Designing a nanobody against the Methylococcus UPF0250 protein GNH96_02860

An arginine on a target loop stands out at this site, ringed by the nanobody's polar and acidic side chains. Beside it, the target's strands offer a hydrophobic patch with a basic edge.

The target, UPF0250 protein GNH96_02860: MSLDELLDFPCEFPIKVFGSAEGGFAASVEAAVRLAAPELEEVSVTVRASGGGRFVAVTVTITASSQAQIEAIYGRIGTLPGVLMVL

The starting nanobody: QVQLAETGGGLVQPGGARTLSCAASESILNLALVGWYRQAPGKPRELVAEIYINGYIVYGDSLKGRFTISRDNAANTVNLQMNNLAPEDTALYYCNAVKLEDDDLVDYWGQGTQVTVSS

Predicted starting complex, target first:
């Protein structure tokens, strides 16, 4: 039911964001993650082209400390322009 | 395999209006986005408008607010309302859909519908 019941925190948690291939999208995603969870120290970001280069898949991997932290991050990412899907 | 069918094309007078409709073979709620492109003879295909599953809308640069894209979930269509049409809007208009398949975004295209604005 809740992530607290499914996960042992702290844990590595990958967040995948599909969105615009326009420059700066991956940086905007990372910024959103850090604004939502300013206590994070290390954030791993990888970027892959998708949709024949029209889009990118940005994977942000964090060390998640709680369900509330994860929810805050998803909420912030969801408000970004150019976000197609968040997984 | 997503199939897309465009309707609503034809001949229109300058200053006129027209609505294009794109019907999809599966629920448009299963698609990451649906949009419209156009291609005039001798010119590259260009984005007209697209609407993401989350409702975010992107319009092409040259439309000056004359075109509106909308989603009709009950009809399972994505519609393009075109107003104040001019001869430069004459083009073949294509529906595009993007679907997430096997961790990658895949494009699907319709056959296109011709809009011709008389001079």
């Amino acid at each position: 039911m809740s992530l607290d019941e499914l996960l042992d925190f702290p844990c590595e948690f990958p967040i995948k964001v599909f969105g615009s291939a326009e420059g700066g999208f991956a940086a905007s995603v990372e910024a959103a993650v850090r604004l939502a969870a300013p206590e994070l120290e290390e954030v791993s970001v990888t970027v892959r082209a998708s949709g024949g280069g029209r889009f990118v898949a940005v994977t942000v991997t964090i060390t998640a400390s709680s369900q509330a932290q994860i929810e805050a991050i998803y909420g912030r990412i969801g408000t970004l322009p150019g976000v197609l899907m968040v997984l | 395999q997503v199939q897309l069918a465009e309707t609503g094309g034809g001949l229109v007078q300058p200053g006129g209006a027209r609505t294009l409709s794109c019907a999809a073979s599966e629920s448009i709620l299963n698609l990451a986005l649906v949009g419209w492109y156009r291609q005039a003879p001798g010119k590259p295909r260009e984005l007209v408008a697209e609407i993401y599953i989350n409702g975010y809308i992107v319009y092409g640069d040259s439309l000056k607010g004359r075109f509106t894209i909308s989603r009709d979930n009950a009809a399972n269509t994505v519609n393009l309302q075109m107003n104040n049409l001019a001869p430069e809007d004459t083009a073949l208009y294509y529906c595009n859909a993007v679907k997430l398949e096997d961790d990658d975004l895949v494009d699907y295209w319709g056959q296109g519908t011709q809009v011709t604005v008389s001079s």

Every structure and effect on binding here is computed, not measured. Numbering is sequential along each chain, not by an antibody scheme, and residues are the binder's unless called the target's.

That arginine, target R54, initially meets Y37, E50, N96 and D107. A32, L33, V98, L100 and L105 cover the patch of target F18, F55, L84 and M85, while D103 pairs with target K16 and R48.

1. What do Y to G at position 56 and L to W at position 100 do to affinity? They lower it sharply, in the prediction. Y56 in CDR2 rests on target P81, and L100 in CDR3 on target F18 and M85. The candidate has no reliable pose, so we cannot say whether the missing ring or the added bulk is responsible.

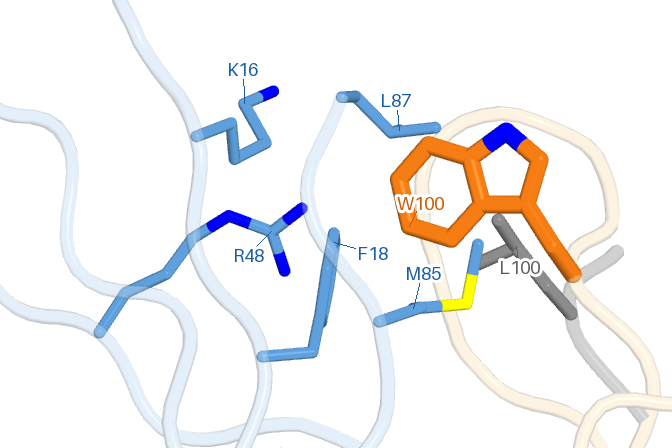
L to W at position 100 near target F18, M85 and L87, with the old side chain gray, the new orange and target residues blue. The close-ups each come from a single predicted structure, whose polar contacts are dashed; the text counts only contacts that most of the models share.

2. Can we make Y to L at position 56 without losing binding? Yes, predicted binding holds steady. Leucine gives up tyrosine's contact with target P81 and only grazes target G82, suggesting that the ring contributes little. The starting design remains our reference, the best so far.

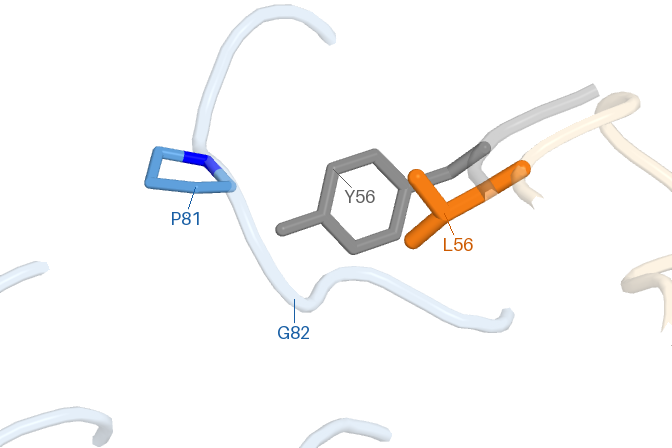
Y to L at position 56, beside target P81 and G82.

3. Are N to D at position 96, V to A at 98 and D to E at 103 neutral together? No, they are predicted to be very detrimental. In CDR3, D96 turns a hydrogen bond with target R54 into a salt bridge, and A98 still touches target F55. The longer E103 keeps the salt bridge to target K16 but loses the one to target R48, a plausible cost that we cannot isolate.

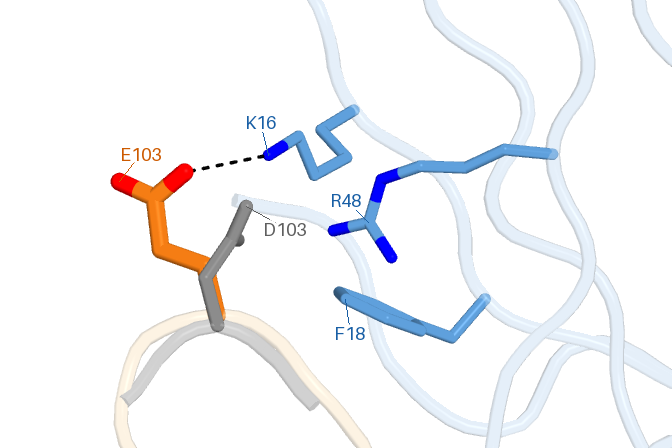
D to E at position 103, with target K16, F18 and R48.

4. Do N to M at position 54, L to N at 105 and D to R at 107 improve binding? No, modelled binding is far worse, and no trustworthy pose emerges. In the reference, N54 hydrogen-bonds to the backbone of target V83, L105 lies on the hydrophobic patch, and D107 pairs with target R54. A polar amide on that patch and a positive charge facing arginine are both suspects.

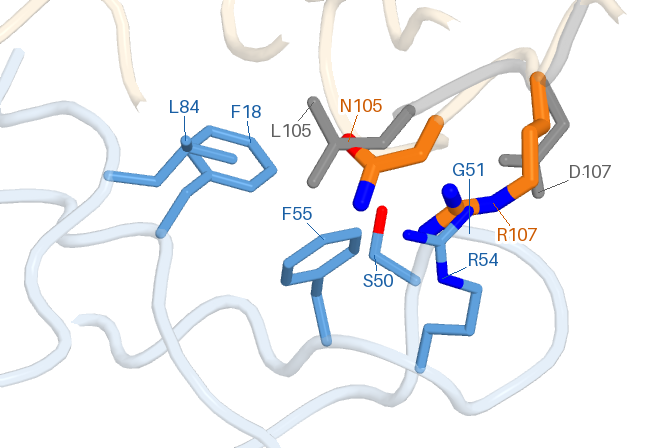
L to N at position 105 and D to R at 107, laid onto the reference pose near target F18, R54, F55 and L84.

5. Is L to I at position 33 bad news? Yes, predicted binding suffers. Either CDR1 side chain contacts target F55 and L84, but Y56 now loses target P81, and N96 its hydrogen bond to target R54. Branching nearer the backbone may nudge the neighbouring loops.

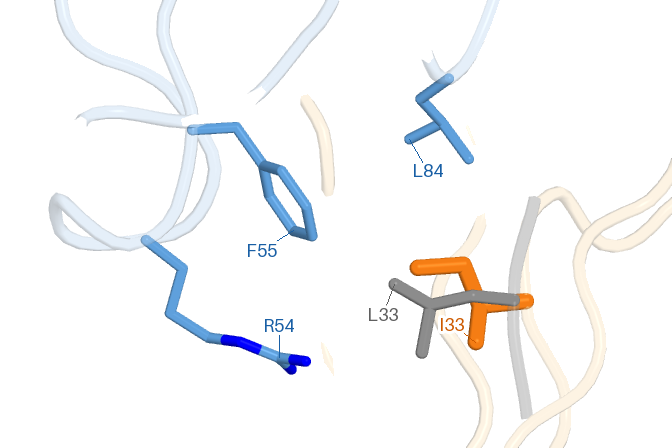
L to I at position 33, near target R54, F55 and L84.

6. What does D to S at position 107 do to affinity? It raises the computed affinity. This CDR3 residue trades a salt bridge with target R54 for a hydrogen bond. With E50 already pairing with that arginine, a second acid may not repay the cost of shedding its water. This becomes the reference.

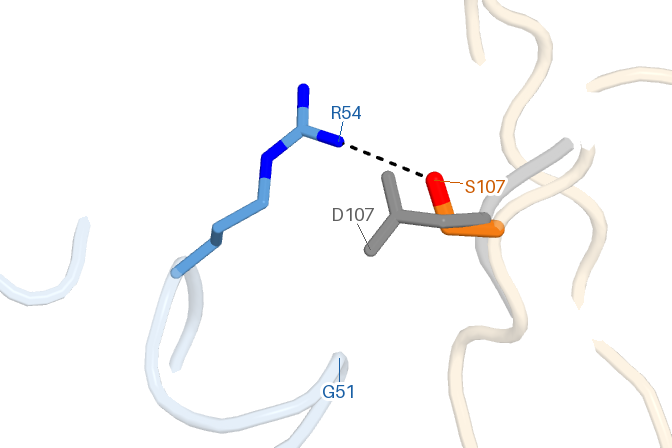
D to S at position 107, beside target G51 and R54.

7. Can we make Y to R at position 56 and V to Y at 98 without losing binding? Yes, binding is expected to improve. Valine touches only target F55, whereas tyrosine also reaches target G51 and R54, although N96 and S107 lose their hydrogen bonds to that arginine. R56 merely brushes target G82, where Y56 has no lasting contact, so the broader packing at 98 seems the likelier cause. Both mutations carry forward.

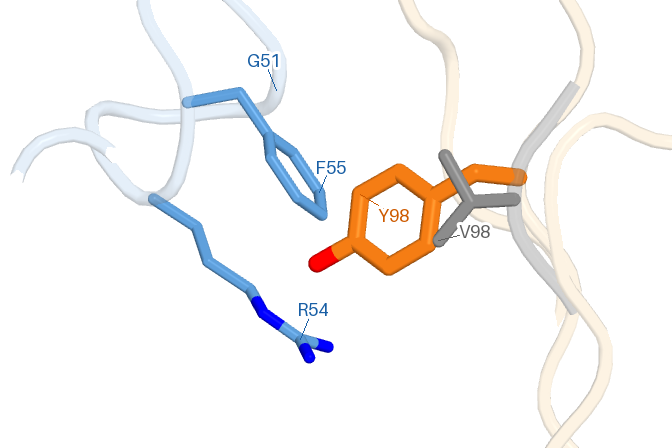
V to Y at position 98, with target G51, R54 and F55.

8. Are N to V at position 54, L to M at 100 and L to V at 105 neutral together? No, the prediction is detrimental. V54 cannot make asparagine's hydrogen bond to target V83, the shorter V105 loses target F55, and Y98 leaves target G51. M100 keeps leucine's partners, though that does not prove it harmless.

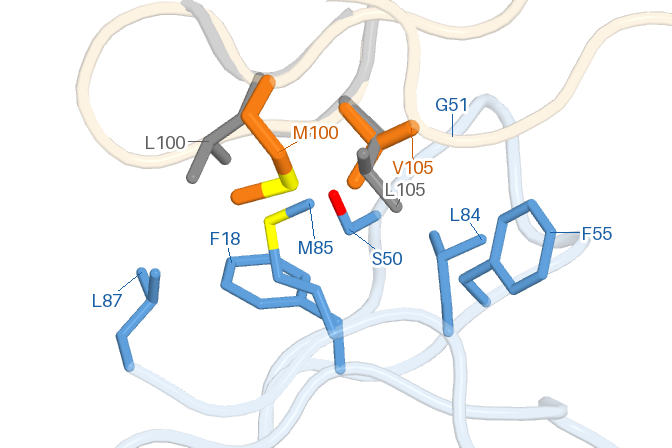
L to V at position 105 and L to M at 100, near target F18, F55, L84 and M85.

9. Do Y to K at position 52, V to T at 58 and K to F at 99 improve binding? Yes, as modelled. K52 in CDR2 lies against target L84 as tyrosine does, and positions 58 and 99 make no stable contact before or after. Elsewhere, I53 gains target M85 and R56 hydrogen-bonds to the backbone of target T79, so the benefit may be indirect. All three mutations enter the reference.

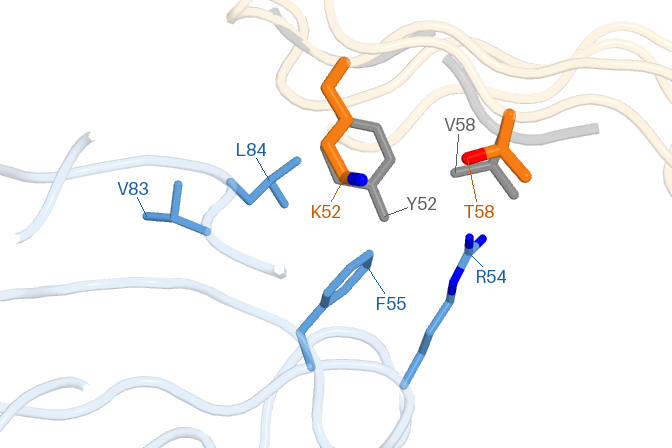
Y to K at position 52 and V to T at 58, with target R54, F55, V83 and L84.

10. Are R to T at position 56, L to W at 100 and D to W at 103 bad news? Yes, predicted binding suffers badly. T56 loses arginine's hydrogen bonds to the backbone of target T79 and L80, while W100 retains leucine's partners. W103 spreads over target K16, F18 and L87 but forfeits the salt bridges, which hydrophobic contact may replace poorly at this basic edge.

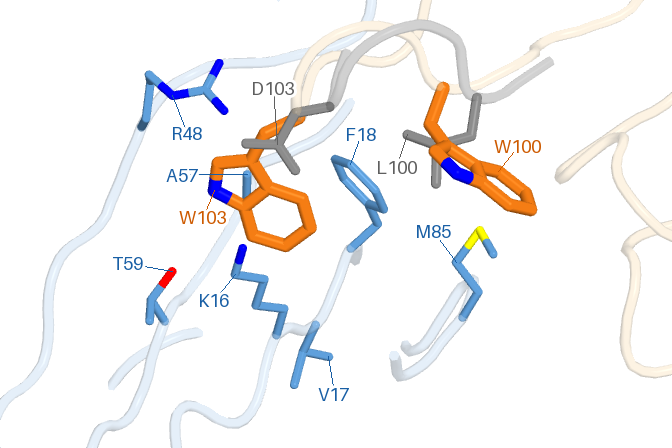
D to W at position 103 and L to W at 100, near target K16, F18, R48 and M85.

11. What do R to Y at position 56, I to K at 57 and Y to V at 98 do to affinity? They lower the computed affinity greatly. Y56 loses the backbone hydrogen bonds, and position 57 stays out of steady contact. V98 gives up target G51, R54 and F55, just skimming target M85. The pose shifts, parting A32 from the patch and breaking Y37's bond to target R54.

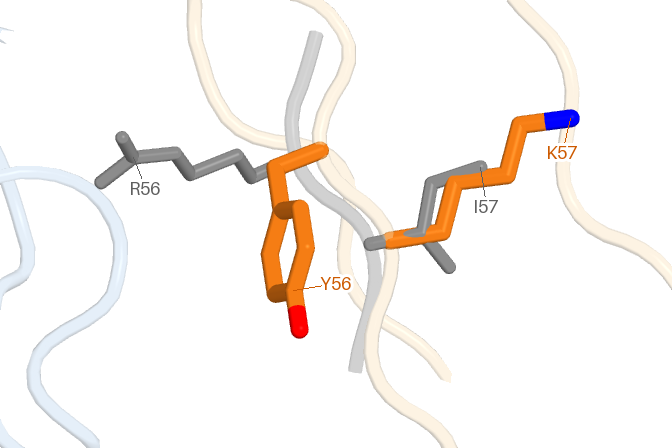
R to Y at position 56 and I to K at 57, with the old binder laid onto the new pose.

12. Can we make K to N at position 52, I to R at 53 and R to Y at 56 without losing binding? No, binding is expected to drop. N52 only grazes target V83 and L84, while R53 preserves the contact with target M85. Y56 again lacks arginine's hydrogen bonds, a possible cost even though L33 regains target L84.

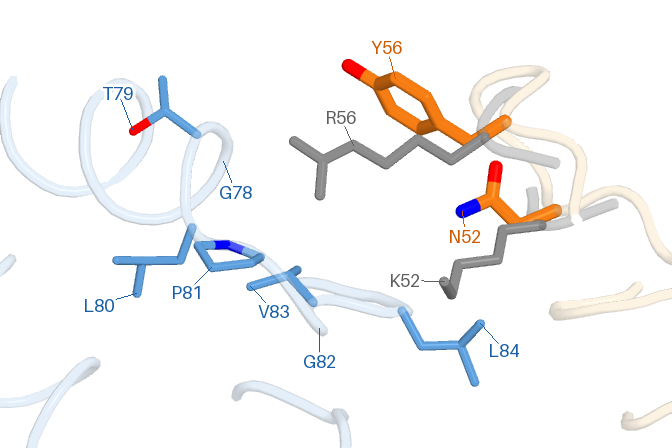
R to Y at position 56 and K to N at 52, along target G78 through L84.

13. Is L to F at position 100 neutral? No, it is predicted to be very detrimental. The ring keeps target F18 and M85 and adds target L87, and D104 gains a salt bridge to target R48. Yet I53 loses target M85, R56 its bond to target T79, and D103 its packing against target K16. Extra bulk here may unsettle the wider interface.

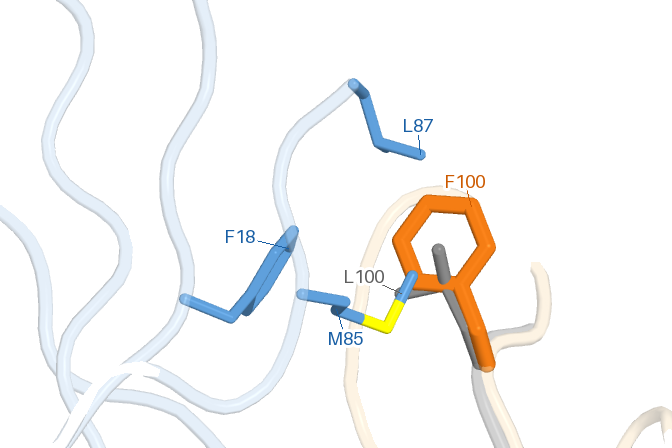
L to F at position 100, with target F18, M85 and L87.

14. Do R to Q at position 56 and L to V at 100 improve binding? No, modelled binding is much worse. Q56 loses the backbone hydrogen bonds, and V100 reaches target F18 but no longer M85. Both may be too short. D104 also exchanges its bond to target G51 for a salt bridge to target R48.

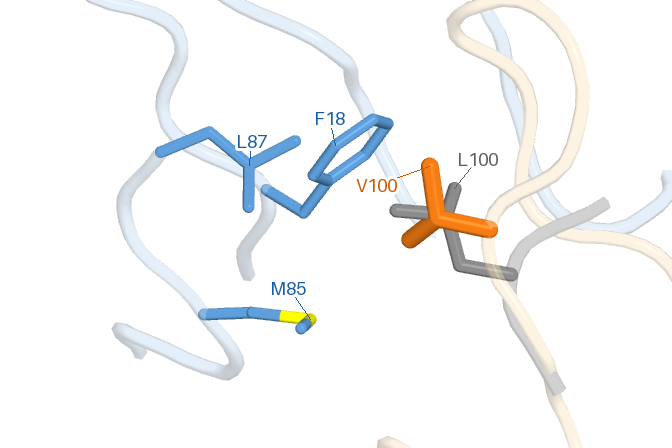
L to V at position 100, with target F18, M85 and L87.

15. Is I to V at position 28 bad news? No, the prediction is about neutral. Neither CDR1 side chain steadily touches the target, so one methyl group probably matters little. The reference stays.

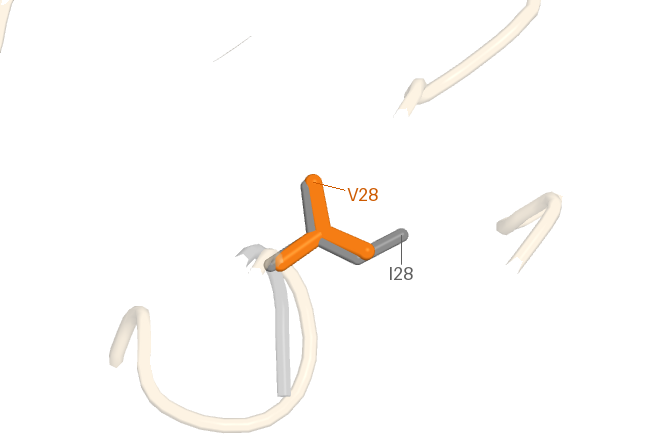
I to V at position 28, with no target residue close enough to draw.

16. What do N to V at position 54, Y to E at 98 and L to E at 100 do to affinity? They lower predicted affinity steeply, leaving no dependable pose. In the reference, N54 only brushes target V83, but Y98 and L100 cover target F55 and F18 respectively. Burying acids against those rings is probably costly.

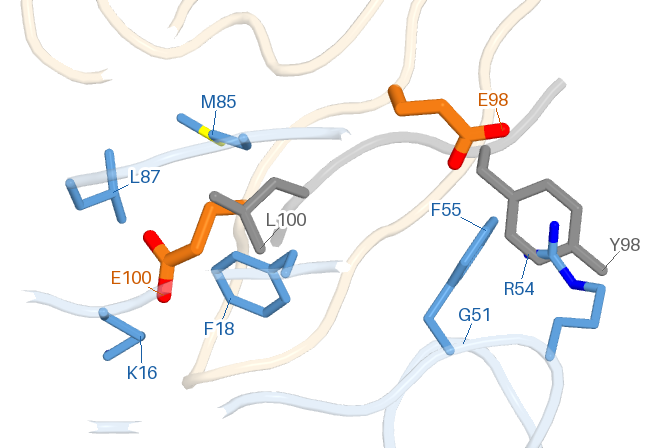
L to E at position 100 and Y to E at 98, near target F18, R54, F55 and M85.

The best design is candidate 9, carrying K52, R56, T58, Y98, F99 and S107. It is predicted to bind far better than the start, with a confidently modelled interface.

Its sequence: QVQLAETGGGLVQPGGARTLSCAASESILNLALVGWYRQAPGKPRELVAEIKINGRITYGDSLKGRFTISRDNAANTVNLQMNNLAPEDTALYYCNAYFLEDDDLVSYWGQGTQVTVSS

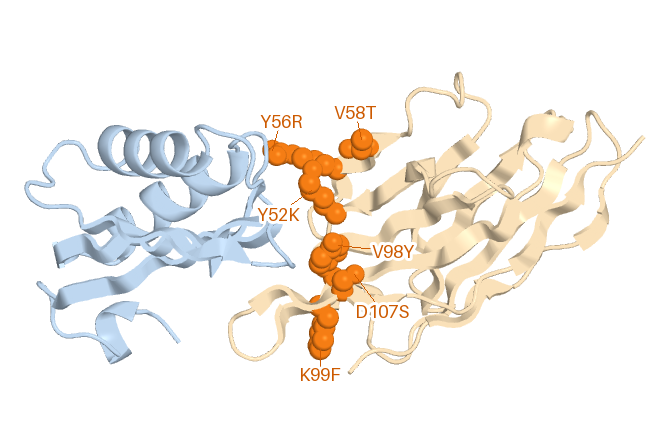
The final complex, with the target pale blue, the binder pale orange and side chains that differ from the start as orange spheres.

So what does this target want? The predictions favor leucines at 100 and 105 on its hydrophobic patch, supported by A32, K52 and I53. Around target R54 they favor Y37, E50 and a broad tyrosine at 98, with serine over aspartate at 107. At the edges they favor D103 facing target K16 and R48, D104 bonding to target S50 and G51, and R56 reaching the backbone of target T79 and L80.

They disfavor phenylalanine at 100 and isoleucine at 33, each tested alone. Less certainly, since these mutations come in groups, they disfavor other replacements of L100, polar or shorter side chains on the patch, and giving up R56 or D103.